The target is a HigB family toxin from a type II toxin-antitoxin system of a Verrucomicrobiota bacterium.

Target sequence: MRIIKEKFLRDSAEQYPKAAKYLAAWVKTVRSAAWRNLTEVRAAYPSADMVQAASKKPVIVFNVCGNTYRLIVAMHFNRQTAYTLRFLTHAEYTKDTWKDEL

Starting nanobody, numbered sequentially: EVKLVESGGGLVQPGGSLRLSCAASGSISSFEAIGWYRQTPGKQRDLVADIDSDGEIYYGDSVKGRFTISRDNTKNTVYLQMNSLKPEDTAVYYCYGYSSRINEYWGQGTQVTVSS

Computed backbone of the complex, before any changes:
């Protein structure tokens, strides 16, 4: 799949070094993937969850380093494209303000 | 509301060149990604090329080395230079924009036909 704003993940890894290995592996996996639906995503990332933003658009939430961080991504399976949207600490994620921004 | 309008499509011989333009009615700097898809009848739209807001460029494998995407933020225009055109490049070409609020914008399309 094509990853839009991949530099955002590199910047997130610099800001949160504990996530660097996970984000590097995530990029490799997604680049080589041809996922058609959430079920195929969850085969590789069992804890991935689909959440609806305020825009009523679905996003996929990935757990990073257990529950320490969350990676928010919009995936368009019909176009094989993944948009990196947010990288949040647990505290930032639980405030739910990111949903209002999307 | 941002509108995207394509131009520059047409009929061209194999090995020829075309330049597509996509004019935006608003600022293209507000897009997280902007670029080109193409579609043949009965198939899904395929990503041809895009530029993200960090300036990173992607090309589909079938067009890499032959097509060049560029943008002019002062003219709110995105270009696709298509060289060494093949019959397989025959499609409707759509300008496409993606905003930070998960909004998608599509042009109406311009036909490109590569035939002898």
């Amino acid at each position: 799949m094509r990853i839009i704003k991949e530099k955002f993940l590199r910047d997130s890894a610099e800001q949160y070094p504990k996530a660097a290995k996970y984000l590097a592996a995530w990029v490799k996996t997604v680049r080589s993937a041809a996922w058609r639906n959430l079920t195929e995503v969850r085969a590789a990332y069992p804890s991935a969850d689909m959440v609806q933003a305020a825009s009523k658009k679905p996003v996929i939430v990935f757990n990073v380093c257990g529950n320490t961080y969350r990676l928010i991504v919009a995936m368009h399976f019909n176009r094989q494209t993944a948009y990196t949207l947010r990288f949040l600490t647990h505290a930032e994620y639980t405030k739910d303000t990111w949903k209002d921004e999307l | 509301e941002v509108k995207l309008v394509e131009s520059g499509g047409g009929l061209v011989q194999p090995g020829g060149s075309l330049r597509l333009s996509c004019a935006a009615s608003g600022s293209i700097s507000s897009f997280e990604a902007i670029g080109w898809y193409r579609q043949t009848p009965g198939k899904q739209r395929d990503l041809v090329a895009d530029i993200d807001s960090d300036g990173e460029i992607y090309y589909g494998d079938s067009v890499k080395g032959r097509f060049t995407i560029s943008r002019d933020n002062t003219k709110n225009t995105v270009y696709l230079q298509m060289n060494s055109l093949k019959p397989e490049d025959t499609a409707v070409y759509y300008c496409y924009g993606y905003s930070s609020r998960i909004n998608e914008y599509w042009g109406q399309g311009t036909q490109v036909t590569v035939s002898s």

Every structure and binding outcome here is a computed prediction, not a measurement.

The binder's D52, in CDR2, rests against target K5 and hydrogen-bonds to its backbone. Is D52Y a help, a hindrance, or neither?

Result: A large hindrance to predicted binding. The variant has no reliable modelled pose, so its contacts are unknown. Tyrosine may be too bulky this close to the target's backbone.

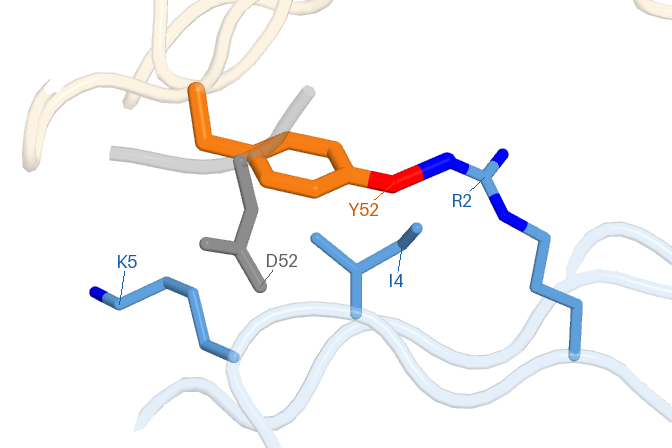
D52Y beside target R2, I4 and K5, with the old side chain gray, the new one orange and target residues blue. In every panel, a dashed line is a polar contact in that particular model; a bond that most other predictions lack is treated as absent in the text.

Binder Y58 lies against target R2. If we swap in Y58L, does the binder hold on any differently?

Result: Yes, it is predicted to lose some hold. Leucine only grazes target R2 and I3, and binder D50 loses its salt bridge to R2. The ring may have helped position that arginine.

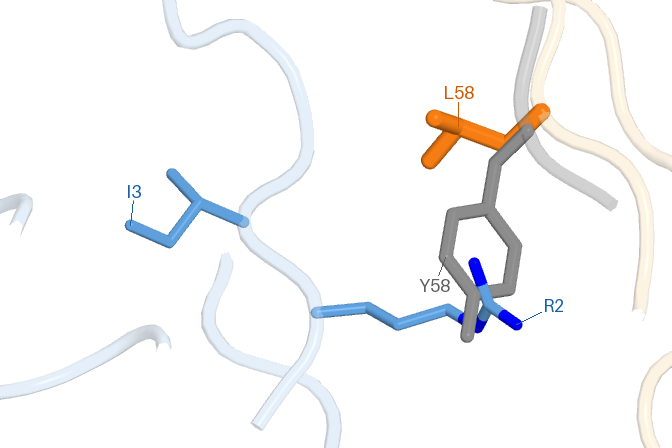
Y58L with target R2 and I3.

Y58D replaces the same ring beside target R2 with a negative charge. Does it reduce affinity?

Result: No, predicted affinity stays about level, and the baseline stands. Aspartate forms a salt bridge with R2, plausibly compensating for the ring. Elsewhere, binder Y98 gains a hydrogen bond to target H76, while binder E32 and A33 lose contacts with target K5 and I4.

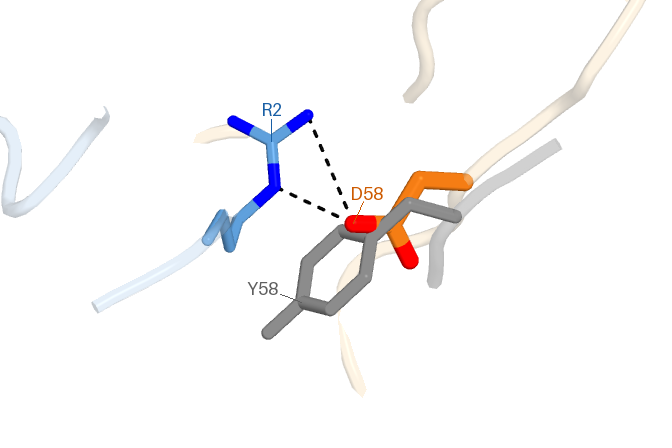
Y58D with target R2.

In CDR3, binder Y96 hydrogen-bonds to target Y83. Would trading the baseline for Y96I improve our hit?

Result: No, a predicted setback. Isoleucine cannot make that bond and only brushes target R79. New contacts from binder E32, Y98 and E104 apparently do not make up for the missing tyrosine.

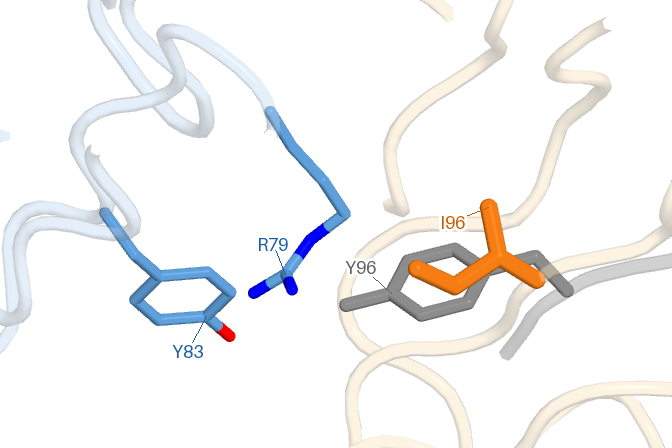
Y96I with target R79 and Y83.

Binder Y98, also in CDR3, leans on target Y83. Does Y98N leave binding intact?

Result: Yes, predicted binding is essentially untouched, and the baseline keeps tyrosine. Asparagine still touches Y83 and adds a hydrogen bond to it, which may offset its smaller surface.

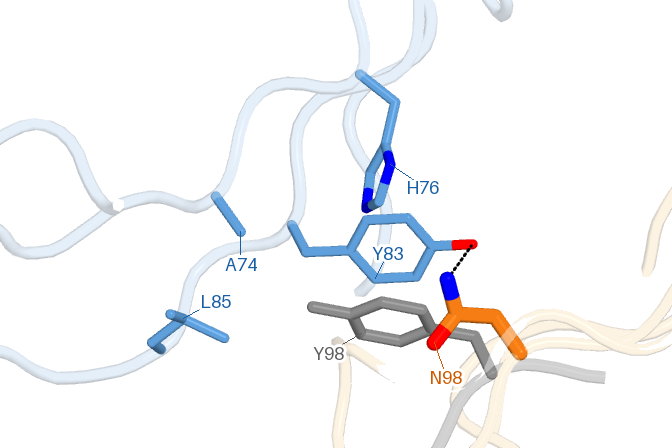
Y98N with target A74, H76, Y83 and L85.

Back in CDR2, binder E56 forms a salt bridge with target R10. What is the verdict on E56D: help, hindrance, or neither?

Result: A predicted help, and E56D joins the baseline. The shorter acid pairs with target R2 instead, and its backbone hydrogen-bonds to that residue too. Since the charge is unchanged, the gain probably comes from geometry.

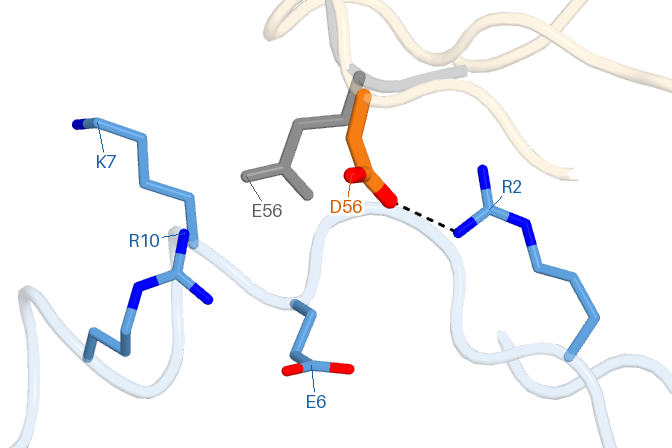
E56D with target R2, E6, K7 and R10.

Binder S53 hydrogen-bonds to target K5. Does S53Y change the binder's grip?

Result: Yes, the modelled grip weakens. Tyrosine lies against K5 without the hydrogen bond, and neighboring binder D54 loses its salt bridge to that lysine. A ring seems a poor exchange for these polar contacts.

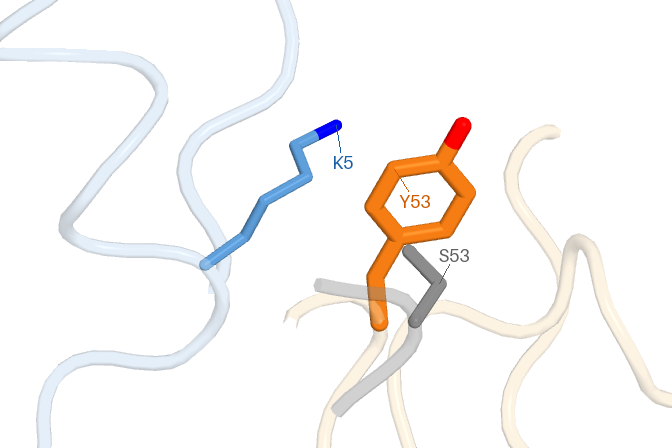
S53Y with target K5.

In CDR1, binder A33 sits against target I4. Does A33L reduce affinity?

Result: Yes, predicted affinity falls sharply. Leucine reaches target I4 and Y83, but binder D52 loses its bond to the target backbone, and framework residues Y37 and L47 come away from target R79 and R2. The extra bulk may wedge the surfaces apart.

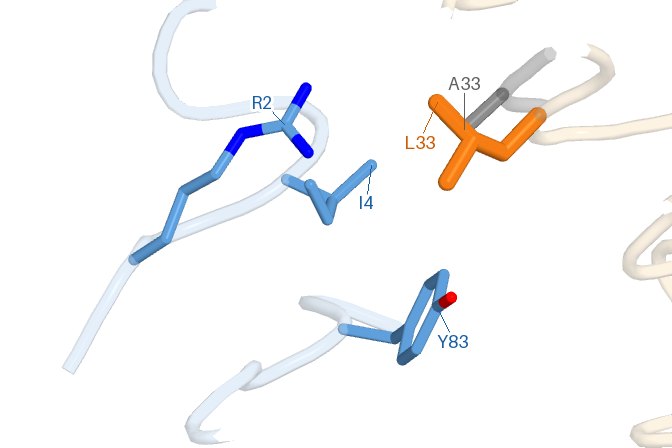
A33L with target R2, I4 and Y83.

Binder I57, in CDR2, makes only glancing contact with target R2. Would I57T improve on the baseline?

Result: No, a computed setback. Threonine is just as peripheral, yet binder D56 loses its salt bridge to R2, and framework L47 and W106 lose their packing. Isoleucine may act indirectly, by supporting the loop's shape.

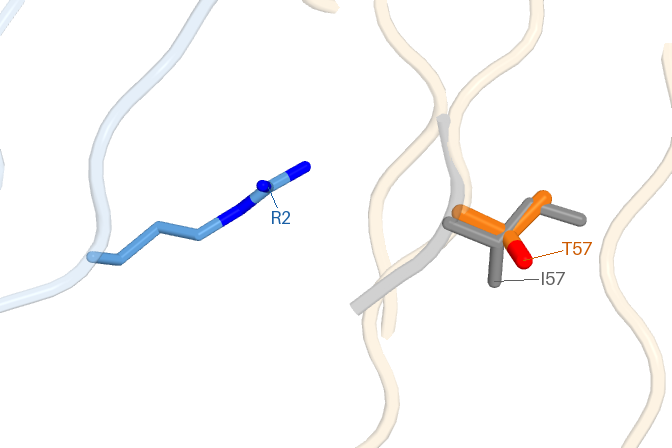
I57T with target R2.

Binder N103, in CDR3, hydrogen-bonds to target K57. Does binding survive N103L intact?

Result: Yes, it is predicted to be much the same, and the baseline stays. Leucine hardly reaches K57, suggesting that this hydrogen bond contributes little.

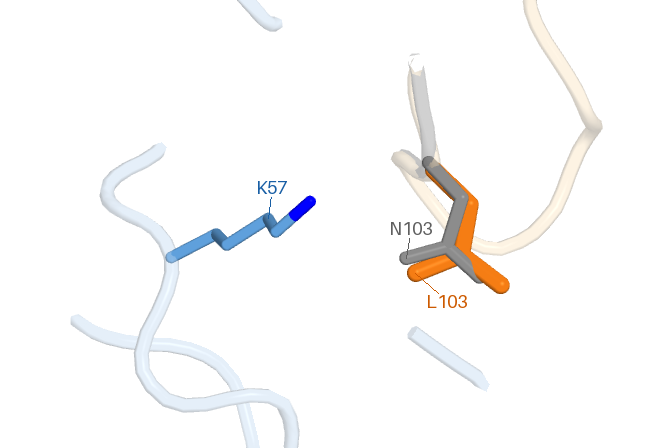
N103L with target K57.

Next door, binder I102 nestles against target K57 and L85, with its backbone hydrogen-bonded to K57. Does I102L help, hinder, or do neither?

Result: It is predicted to help, and is carried forward with E56D. Leucine keeps those contacts and also meets the target's own L102, so its shape may fit this patch better. Binder Y98 gains a hydrogen bond to target H76. Binder D54 and Y96 lose their bonds to target K5 and Y83, so neither bond appears essential.

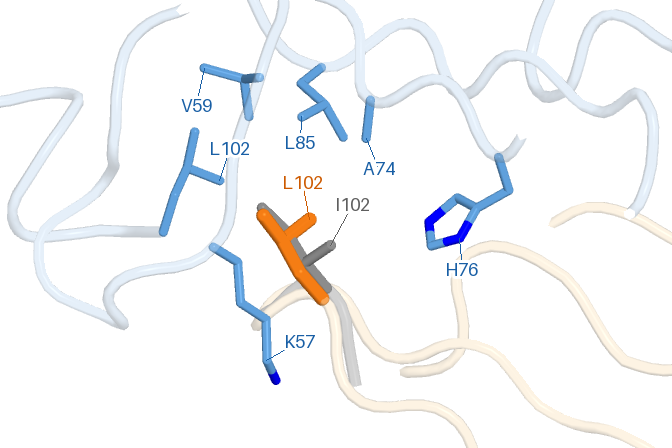
I102L with target K57, V59, L85 and L102.

Binder R101 hydrogen-bonds to the backbone of target E101. With R101K swapped in, does the binder hold on differently?

Result: Not really; the expected hold is as before, and arginine stays. Lysine preserves the charge and that bond, which may be why little changes, despite an added backbone hydrogen bond to target K57.

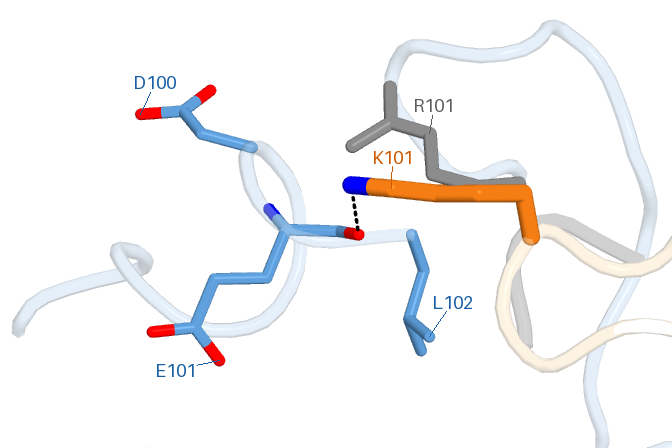
R101K with target D100, E101 and L102.

Binder Y58 still rests on target R2. Does Y58M lower affinity?

Result: No, computed affinity is about the same, and the substitution is not kept. Methionine also lies along R2. The position seems to accept side chains that stay engaged with the arginine, by packing or by charge, as leucine did not.

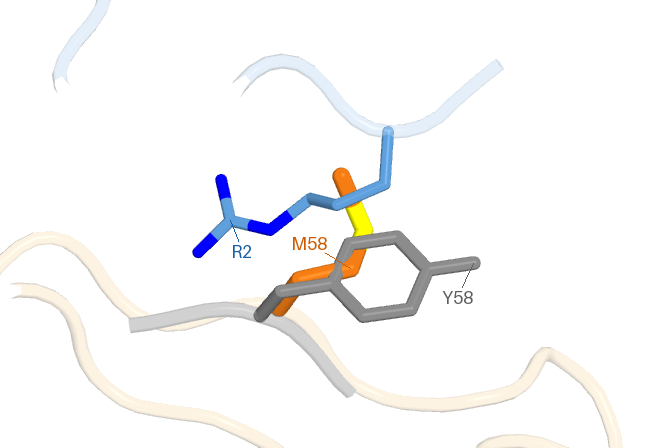
Y58M with target R2.

The binder's L102 touches target K57, L85 and L102, and its backbone bonds to K57. Would moving to L102R improve our hit?

Result: Yes, a predicted improvement, and this variant becomes the baseline. Arginine retains those contacts and adds hydrogen bonds to the backbone of target K57 and P58, though binder R101 loses its bond to target E101. Its long hydrocarbon stem likely stands in for leucine while its tip reaches backbone carbonyls.

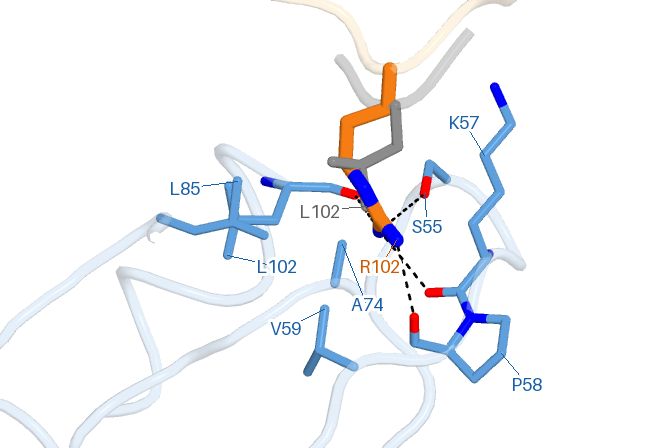
L102R with target K57, P58, L85 and L102.

Binder Y98 now sits against target H76 and Y83 and hydrogen-bonds to H76. Does Y98I leave binding intact?

Result: No, it impairs predicted binding. Isoleucine touches both residues but cannot supply the hydrogen bond. Since asparagine was tolerated on an earlier baseline, this spot may prefer a side chain with a polar group.

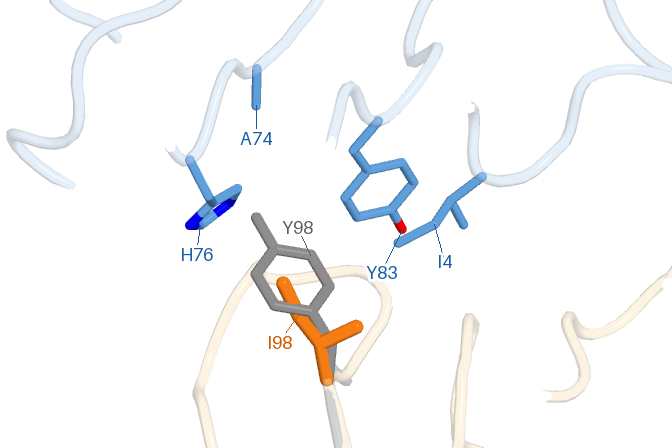
Y98I with target I4, A74, H76 and Y83.

Binder D52 still touches target K5 and bonds to its backbone. On the current baseline, is D52Y a help, a hindrance, or neither?

Result: Again a large predicted hindrance. Tyrosine leaves K5 to hydrogen-bond with target R2 and lean on target I4, while binder A33 loses its contact with I4. The ring probably crowds a spot that suits the compact aspartate.

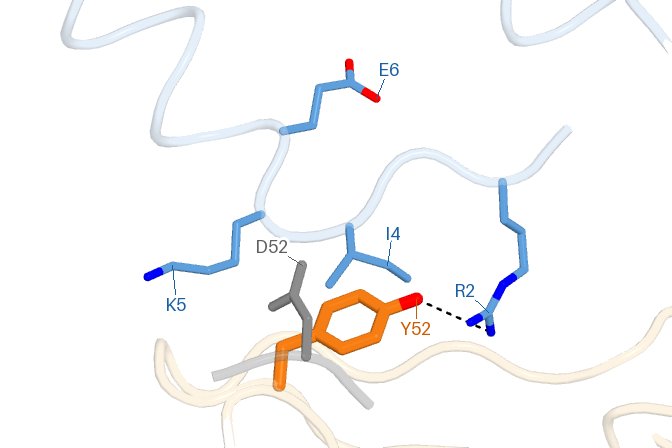
D52Y with target R2, I4, K5 and E6.

Binder A33 now touches both target I4 and Y83. Does A33F alter the binder's hold?

Result: Yes, the predicted hold is far weaker. Phenylalanine keeps I4 but trades Y83 for target T81, and new polar contacts from binder E32 and D54 do not rescue it. As with leucine, there seems to be too little room.

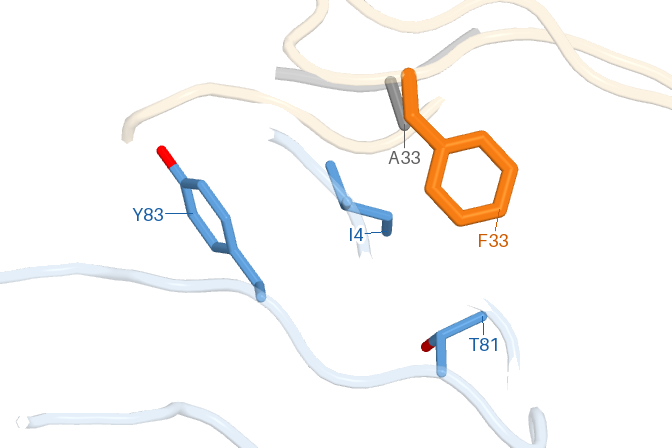
A33F with target I4, T81 and Y83.

The best design overall carries E56D and I102R, the latter reached by way of leucine. It is predicted to bind far better than the starting nanobody, with a confidently modelled interface.

Final sequence: EVKLVESGGGLVQPGGSLRLSCAASGSISSFEAIGWYRQTPGKQRDLVADIDSDGDIYYGDSVKGRFTISRDNTKNTVYLQMNSLKPEDTAVYYCYGYSSRRNEYWGQGTQVTVSS

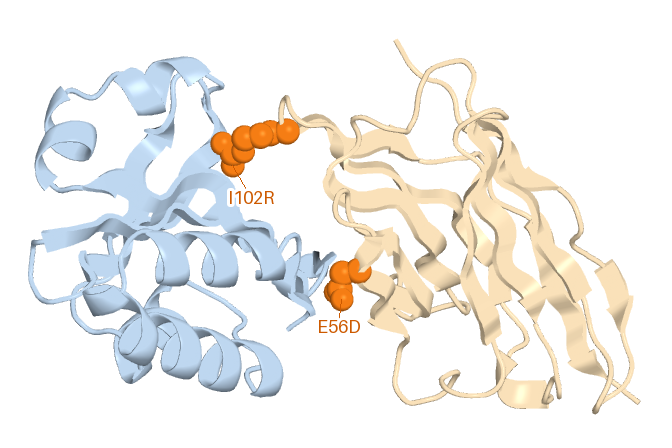
The whole final complex, with the target pale blue, the binder pale orange and the side chains that differ from the start as orange spheres.

So what does this target want? The predictions favor short acidic and polar side chains in CDR2, facing the target's basic N-terminal stretch: binder D50 and D56 pair with target R2, while binder D52 and S53 hold target K5. Binder position 58 does best when it also engages R2, as tyrosine, methionine and aspartate do.

In CDR3, they favor arginine at binder position 102, which combines packing with hydrogen bonds to the target backbone, and a residue at 98 that can both pack and hydrogen-bond near target H76 and Y83. Binder E104, Y37 and W106 gather around target R79, though no substitution tests them.

The predictions argue most strongly against bulk at binder positions 33 and 52, where alanine and aspartate fare much better. They also disfavor a ring at 53, leucine at 58, isoleucine at 96 or 98, and threonine at 57, a position that matters despite scarcely meeting the target.